Side-chain swaps in a minibinder against a Fervidicoccus ParB/Sulfiredoxin domain-containing protein

Target sequence: MIPADKLINRTALAKREELLPHEKTDELTVEIVAKMMLKERVVRVPVLVEYKYGVILDGHHRVEALKRFGIELVPVYIVDYNPEDIAVFSRRKDLVVSKDEVIRRATAKDLFPHKSTRHVLRGGGIPCSIIYLEEHNEGKAPLPLVSFRKRAS

Starting binder, 90 residues: GKRRDDDDDEENRELVRLLIRFLRQEHEQGFISSRQARRFIRRLRKAMDSNPRNRKIFRRAVEIFVAIDDGEPGEEYLILELFELLEKRQ

Predicted starting complex, target first:
């Protein structure tokens, strides 16, 4: 396993159990994502995570769909959340959102409602990558397996 | 084979049903207007009735749905793209 602070701005594989959501999921949305994913057998866009705690910034429904399939390794794109190269916005009129609140809710397991936040990378977004769900090594390099720091209590 | 073809038709029908439910839910939760929801639902049903095996159209619609759900900038623009996709070449 490679520490996440060595994989900032990289795609990696993370154990699903190490990832921390900050939003609840919507069942109908998970069902659609899961059906699409099963049909194509790919994850087109890695799940966006921050490097310190493994907090999911974007991709909660993709993670839940992978859980539904019993898939333990999640393709992730790892970022440093503190620099101003990523911004967070509220998707709900009456909800105040900040990076500190995202981290607090994820680590305290006090999740936002679904569809609460929107994260935007200043550099043009997450690199698109086709990552097959099946464990076939033919024609592609393996991704590194990442580990995250647990939050100190 | 025959089983795969039947499964593909049923998968397309199920995807359309789920997307119609999603559009109704988006309206109920205030993310799209009643007019938008009715317009999208009507067009999905018409496309399915006219050409149920056109997987390209329905898969593109699902791709746009995922982009809308992820909250990309210009959600209104993505809804317009969905309308154009549903109207194209039918």
């Amino acid at each position: 396993m490679i520490p996440a602070d060595k994989l900032i701005n990289r795609t990696a594989l993370a154990k699903r159990e190490e990832l921390l959501p900050h939003e609840k999921t919507d069942e109908l949305t998970v069902e659609i994502v899961a059906k699409m994913m099963l049909k194509e057998r790919v994850v087109r866009v890695p799940v966006l995570v921050e490097y310190k705690y493994g907090v999911i910034l974007d991709g909660h429904h993709r993670v839940e769909a992978l859980k539904r399939f019993g898939i333990e390794l999640v393709p992730v794109y790892i970022v440093d959340y503190n620099p101003e190269d990523i911004a967070v916005f509220s998707r709900r009129k009456d909800l105040v959102v900040s990076k500190d609140e995202v981290i607090r809710r994820a680590t305290a397991k006090d999740l936002f409602p679904h569809k609460s936040t929107r994260h935007v990378l200043r550099g043009g977004g997450i690199p698109c990558s086709i990552i097959y769900l099946e464990e076939h090594n033919e024609g592609k390099a393996p991704l590194p397996l990442v580990s995250f720091r647990k939050r100190a209590s | 084979g025959k089983r795969r073809d039947d499964d593909d038709d049923e998968e397309n029908r199920e995807l359309v049903r789920l997307l119609i439910r999603f559009l109704r839910q988006e309206h109920e939760q205030g993310f799209i207007s009643s007019r938008q929801a009715r317009r999208f639902i009507r067009r999905l049903r018409k496309a399915m009735d006219s050409n149920p095996r056109n997987r390209k159209i329905f898969r593109r619609a699902v791709e746009i749905f995922v982009a809308i759900d992820d909250g990309e900038p210009g959600e209104e623009y993505l809804i317009l793209e969905l309308f154009e996709l549903l109207e194209k070449r039918q």

The site on this Fervidicoccus protein centred on a helix carrying hydrophobic L28, I32 and M36 among charged E31, K35, K39 and E40. Binder helices 1 and 3 lay against it, while their ends and the adjoining loops reached a mostly basic target region around R91, H114, K115 and R118. All structures and binding outcomes here were computed from models of the complex, not measured. Each variant was built on the working design, meaning the best one so far.

1. The first variant combined L15Y and F22Y. Binder L15 had no consistent contact, while F22 rested on target L28 and I32. This form was predicted to grip the target less tightly than the start. Y15 reached target K35, M36 and K39, but Y22 kept only I32, the binder shifted, and its F65 left target T29 and I32. The added bulk may have disturbed the fit, though neither swap could be singled out.

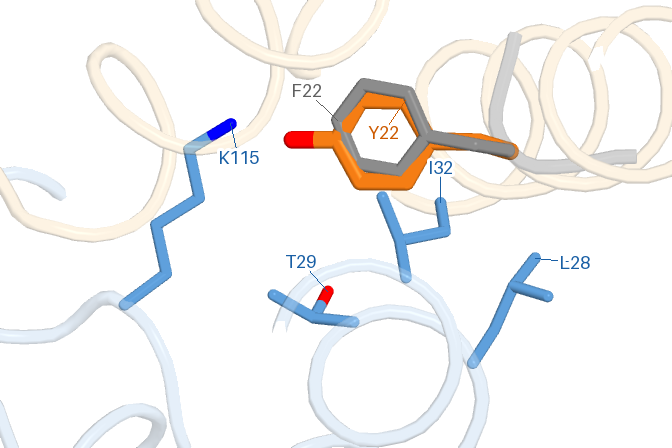
F22Y beside target L28, T29, I32 and K115, with the old side chain gray, the new one orange and target residues blue. These views use one predicted model apiece and draw its polar contacts as dashes; the discussion ignores those that don't recur across predictions.

2. R21V shortened a helix 1 arginine that lay against target L28. Adding it was expected to make binding much weaker. The variant could not be placed reliably on the target. Arginine's long aliphatic stem probably covered L28 in a way that valine, short and less suited to helices, could not.

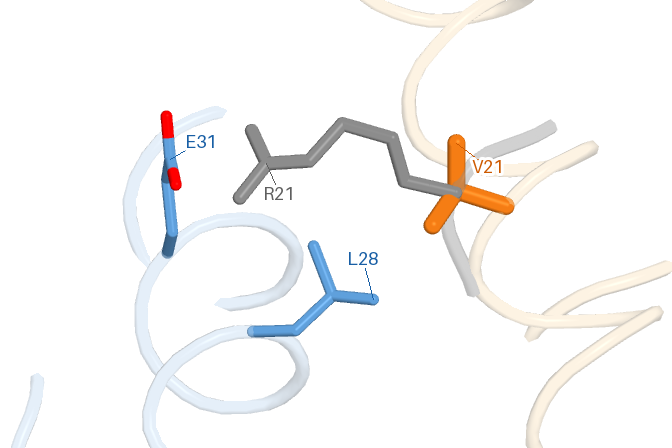
R21V near target L28 and E31.

3. F31A and P52A changed two binder loop residues. F31 leaned on target K115, and P52 had no regular partner. Predicted affinity for this variant fell sharply. No dependable binding arrangement emerged, which could reflect the missing ring, a loop loosened by losing proline, or both.

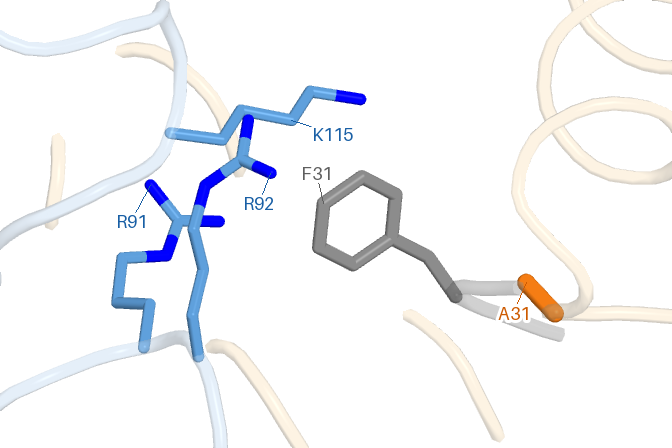
F31A with target R91, R92 and K115.

4. L19A was paired with F31A. Binder L19 only grazed target I32, while F31 lay on target K115. With these swaps, the complex was predicted to form far less readily. The binder's placement was again uncertain. Suspicion fell on the shared F31A, although trimming L19 might also have weakened the support for helix 1.

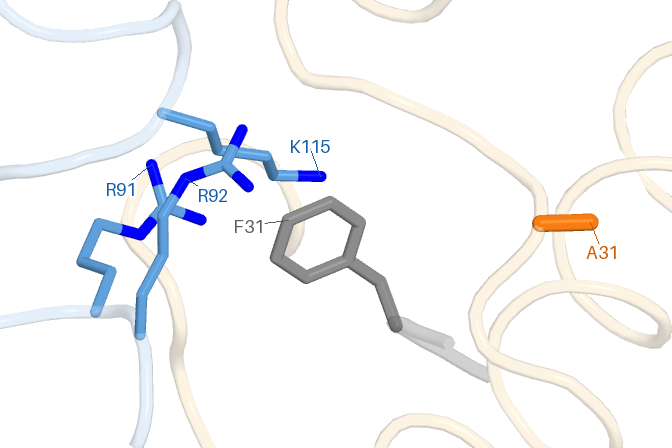
F31A near target R91, R92 and K115, with the variant laid onto the earlier design's pose.

5. The binder was changed by D8W and G71Y. Its D8 had formed a salt bridge with target K39, and G71 a backbone hydrogen bond with target R118. What followed in the model was impaired binding. Both new rings merely brushed those partners, and binder I68 lost its backbone bond to target R91. Tryptophan could not replace the charge, and tyrosine may have restricted a loop shape that glycine allowed.

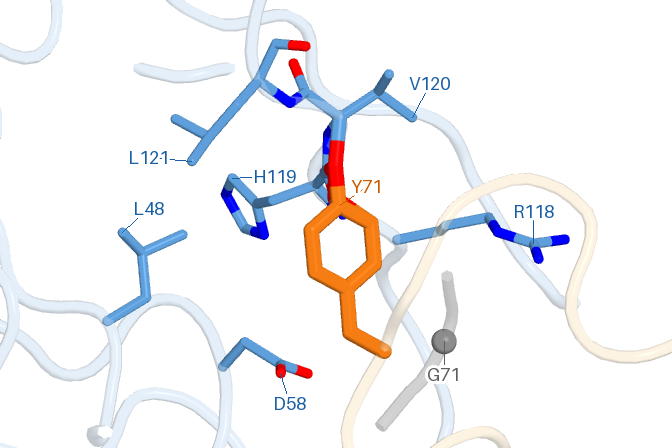
G71Y near target D58, R118 and V120, with the old binder laid onto the new pose.

6. F31Y added a hydroxyl to the ring touching target K115, and R59N replaced an arginine that lay against target E40 in a salt bridge. This form was predicted to hold the target far less tightly. There was no trustworthy pose to inspect. Either the hydroxyl or the removal of the charge could have been responsible.

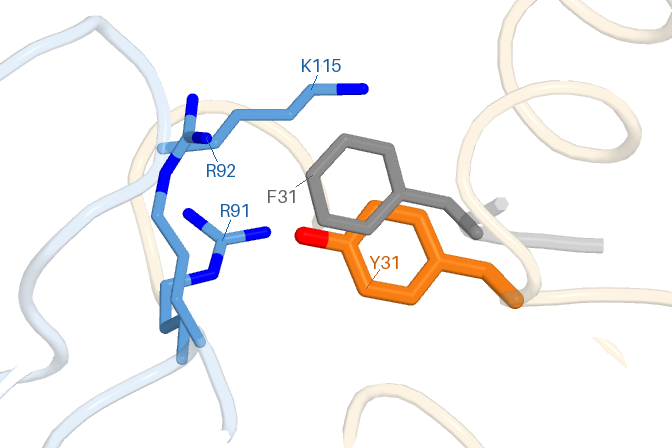
F31Y alongside target R91, R92 and K115.

7. F31W enlarged the binder ring that sat on target K115. Adding it was expected to make binding weaker. W31 kept K115 and also reached target R92, while binder D69 gained a hydrogen bond to target H61. These extra contacts did not explain the decline.

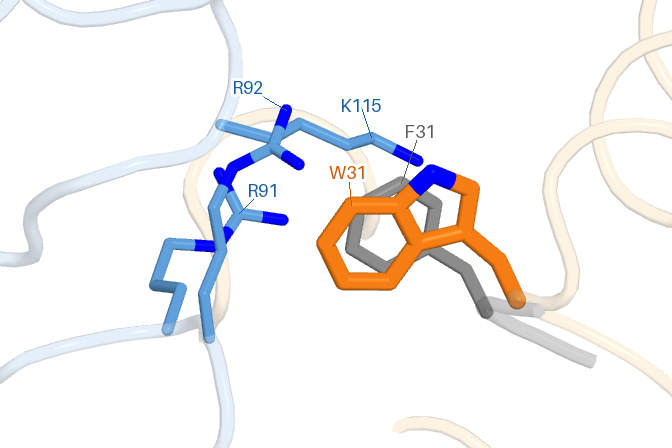
F31W with target R91, R92 and K115.

8. F31A alone removed the ring from beside target K115. Predicted affinity dropped steeply. A31 made no lasting contact, and binder Q29 lost its hydrogen bond to target H114. This swap was thus enough for a loss like those in variants 3 and 4. The phenyl ring likely held this end of helix 1 in place by lying along the lysine's hydrocarbon stem.

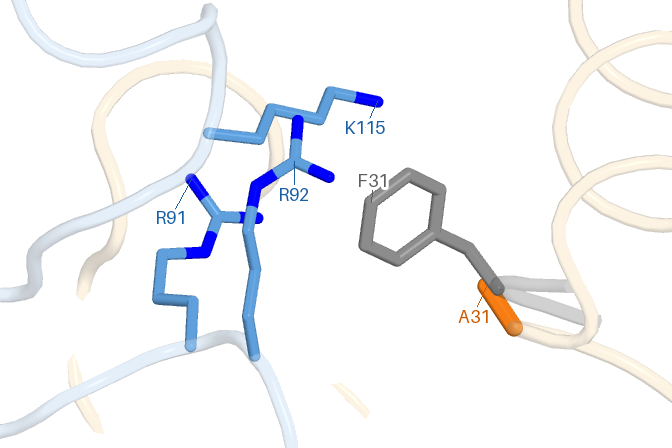
F31A beside target R91, R92 and K115.

9. E11L replaced a helix 1 glutamate that formed a salt bridge with target K39. With leucine there, the complex was predicted to form less readily. L11 found no stable partner, and binder F65 lost touch with target T29. An acid apparently suited this spot beside the lysine better than a hydrophobic group of similar size.

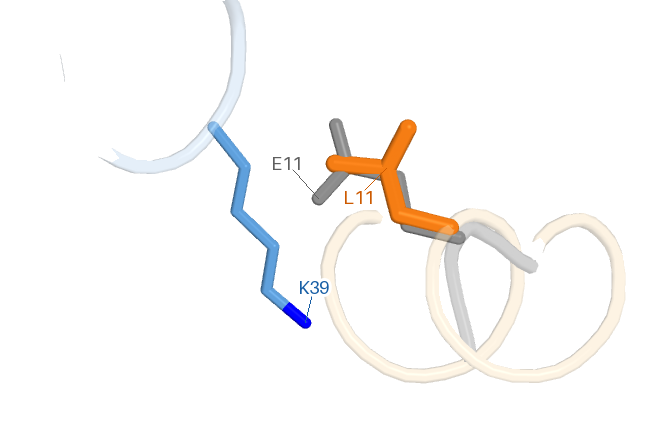
E11L and target K39.

10. The binder was changed by F22Q, at the helix 1 ring covering target L28 and I32. The computed result was impaired binding. Q22 still touched both and added a hydrogen bond to target T29. That bond probably could not repay the cost of exchanging a broad nonpolar face for an amide on a hydrophobic patch.

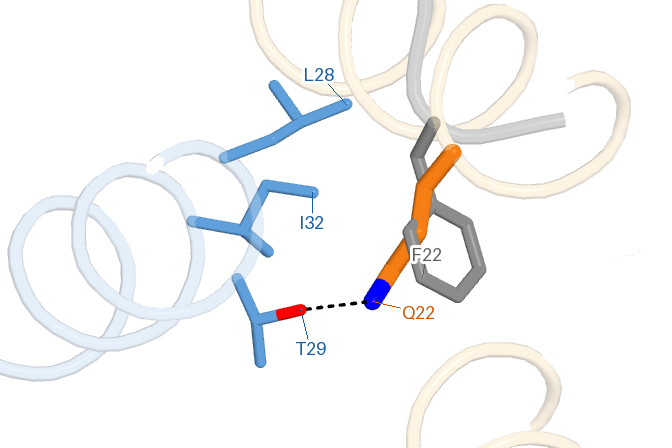
F22Q against target L28, T29 and I32.

11. F31L put an aliphatic side chain in place of the ring on target K115. The F31L form was predicted to grip much less tightly. Its position on the target could not be settled. Taken with the alanine and tryptophan results, this suggested that the position needed a flat ring of about phenylalanine's size, beyond simple hydrophobicity.

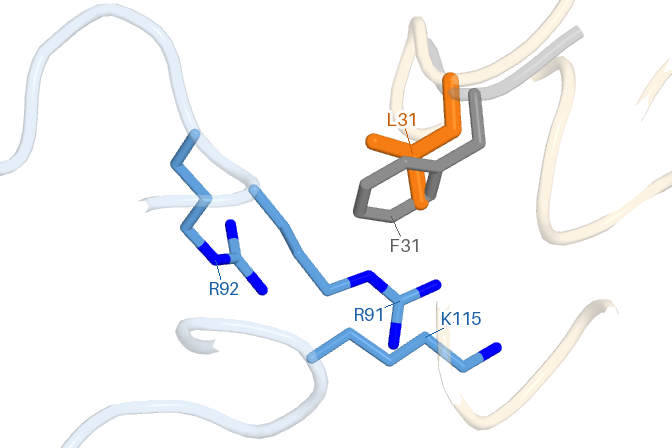
F31L near target R91, R92 and K115.

12. Q29N shortened the helix 1 amide that hydrogen-bonded to target H114. Adding it was expected to weaken binding. N29 only skimmed the histidine. The functional group was unchanged, so losing a methylene most likely left it too short to make the bond.

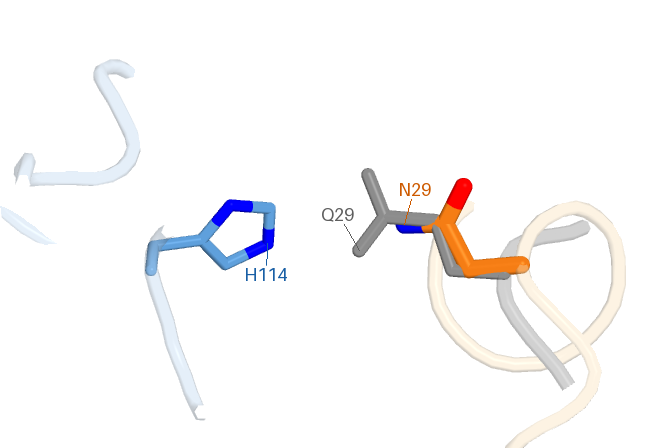
Q29N and target H114.

13. F65W and I68D both altered helix 3, where F65 contacted target T29 and I32, and I68 made a backbone hydrogen bond to target R91. Predicted affinity went down. The binder shifted and W65 had no persistent contact, while D68 sat near target D58 and binder R60 near target R44. An oversized ring and repulsion between like charges were both plausible causes.

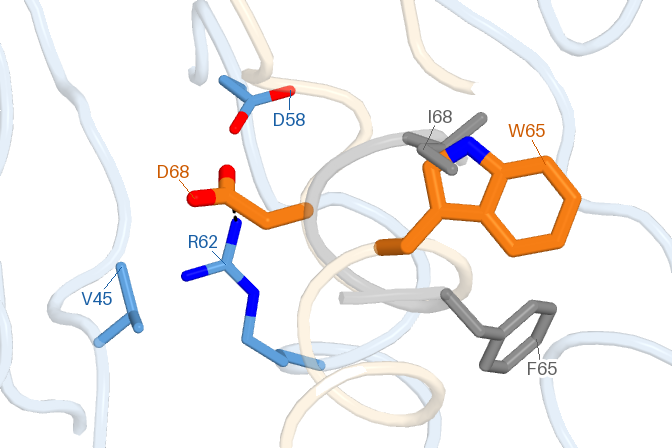
I68D and F65W with target V45, D58 and R62, the old binder laid onto the new pose.

14. A47M lengthened a helix 2 residue with no regular target contact. With this swap, the complex was predicted to form more readily, and the variant replaced the start as the working design. M47 also stayed off the target, but the backbone bond from binder I68 moved from target R91 to K115. Methionine may have adjusted the packing between the binder's helices, although the contacts gave no clear explanation.

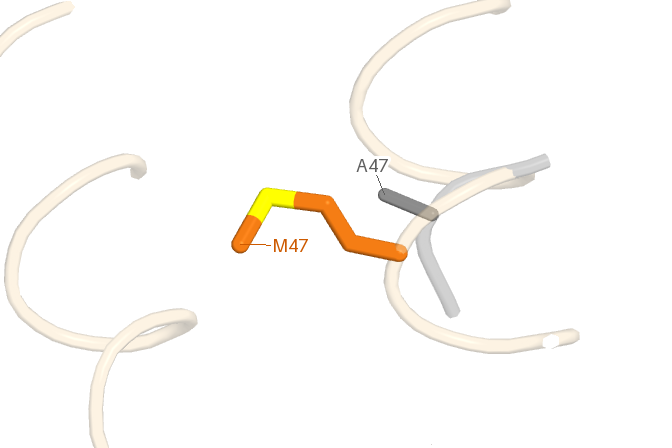
A47M, with no target residue close enough to be drawn.

15. The working design, now carrying M47, was changed by E14A and F58L. In it, E14 lay against target K35 in a salt bridge, and F58 rested on target M36, K39 and E40. What followed was a severe impairment of predicted binding. No convincing pose remained. Losing the charge pair, the ring's coverage of the target helix, or both could have accounted for it.

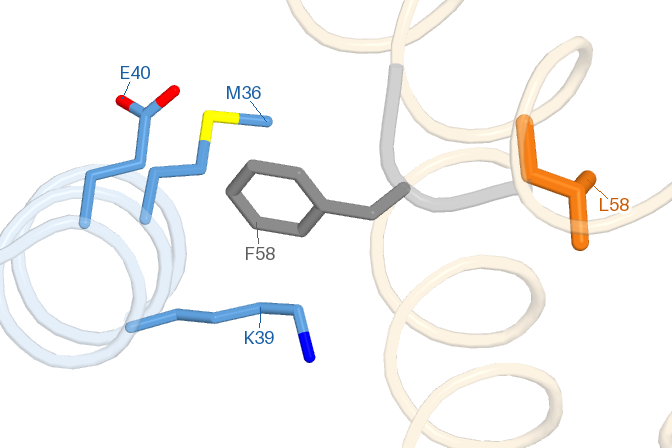
F58L near target M36, K39 and E40, with the variant laid onto the earlier design's pose.

16. Q25R came with Q36V. Binder Q25, on helix 1, hydrogen-bonded to target D26, while Q36, on helix 2, had no consistent contact. This form was predicted to grip more tightly, so both swaps joined A47M in the working design. R25 made a salt bridge with target D26 and lay against L28. V36 stayed clear of the target, and binder E72 lost contact with target R118. Arginine's charged tip and long stem offered the likelier explanation, but neither swap was tested alone.

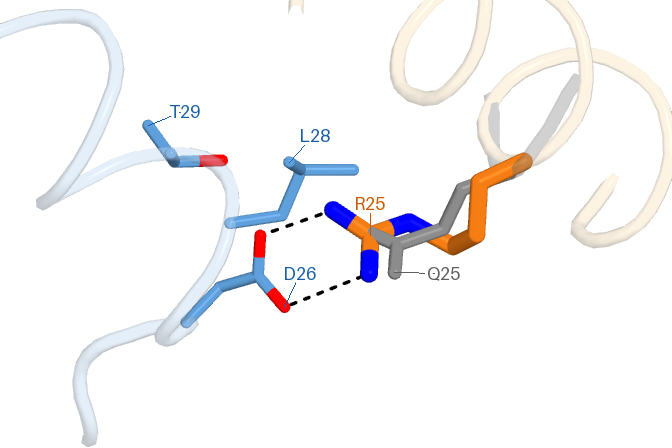
Q25R beside target D26, L28 and T29.

17. A37S added a hydroxyl at a helix 2 position that did not engage the target. Predicted affinity stayed about the same, and the swap was not kept. S37 found no partner either, so this small change away from the interface probably had little to act on.

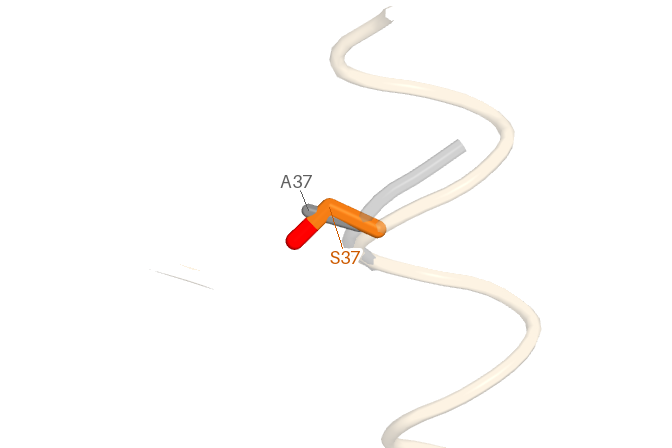
A37S, with no target residue near enough to show.

The best design overall was variant 16, carrying Q25R, Q36V and A47M. It was predicted to bind far better than the start, and its interface was modelled with confidence.

Final sequence: GKRRDDDDDEENRELVRLLIRFLRREHEQGFISSRVARRFIRRLRKMMDSNPRNRKIFRRAVEIFVAIDDGEPGEEYLILELFELLEKRQ

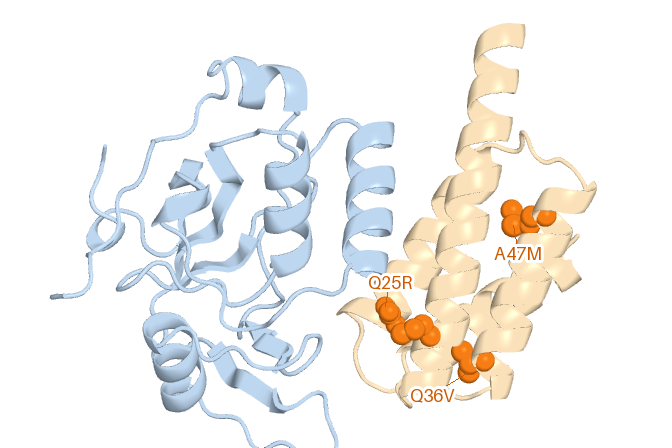
The whole final complex, with the target pale blue, the binder pale orange and the side chains changed by Q25R, Q36V and A47M as orange spheres.

Overall, the predictions favored nonpolar cover for target L28, I32 and M36, supplied in the final model by binder L15, L18, F22, F58, V62 and F65 and the stem of R21. Around that patch they favored complementary charges: an acid at binder 11 for target K39 and, probably, arginine at 25 for target D26. Binder E26 also paired with target K115, though it was never varied. At the basic region, they favored phenylalanine at binder 31 against target K115 and R92, and glutamine's reach at 29 for target H114, while binder residues 68 to 71 supplied backbone hydrogen bonds. Away from the interface, they favored methionine at binder 47.

The predictions argued against shortening binder R21 or Q29, making F22 polar, trading the charge of E11 for leucine, and replacing F31, especially with a side chain lacking a ring. On the weaker evidence of paired swaps, they also discouraged extra bulk at binder 65 or 71 and an acid at 68 next to target D58.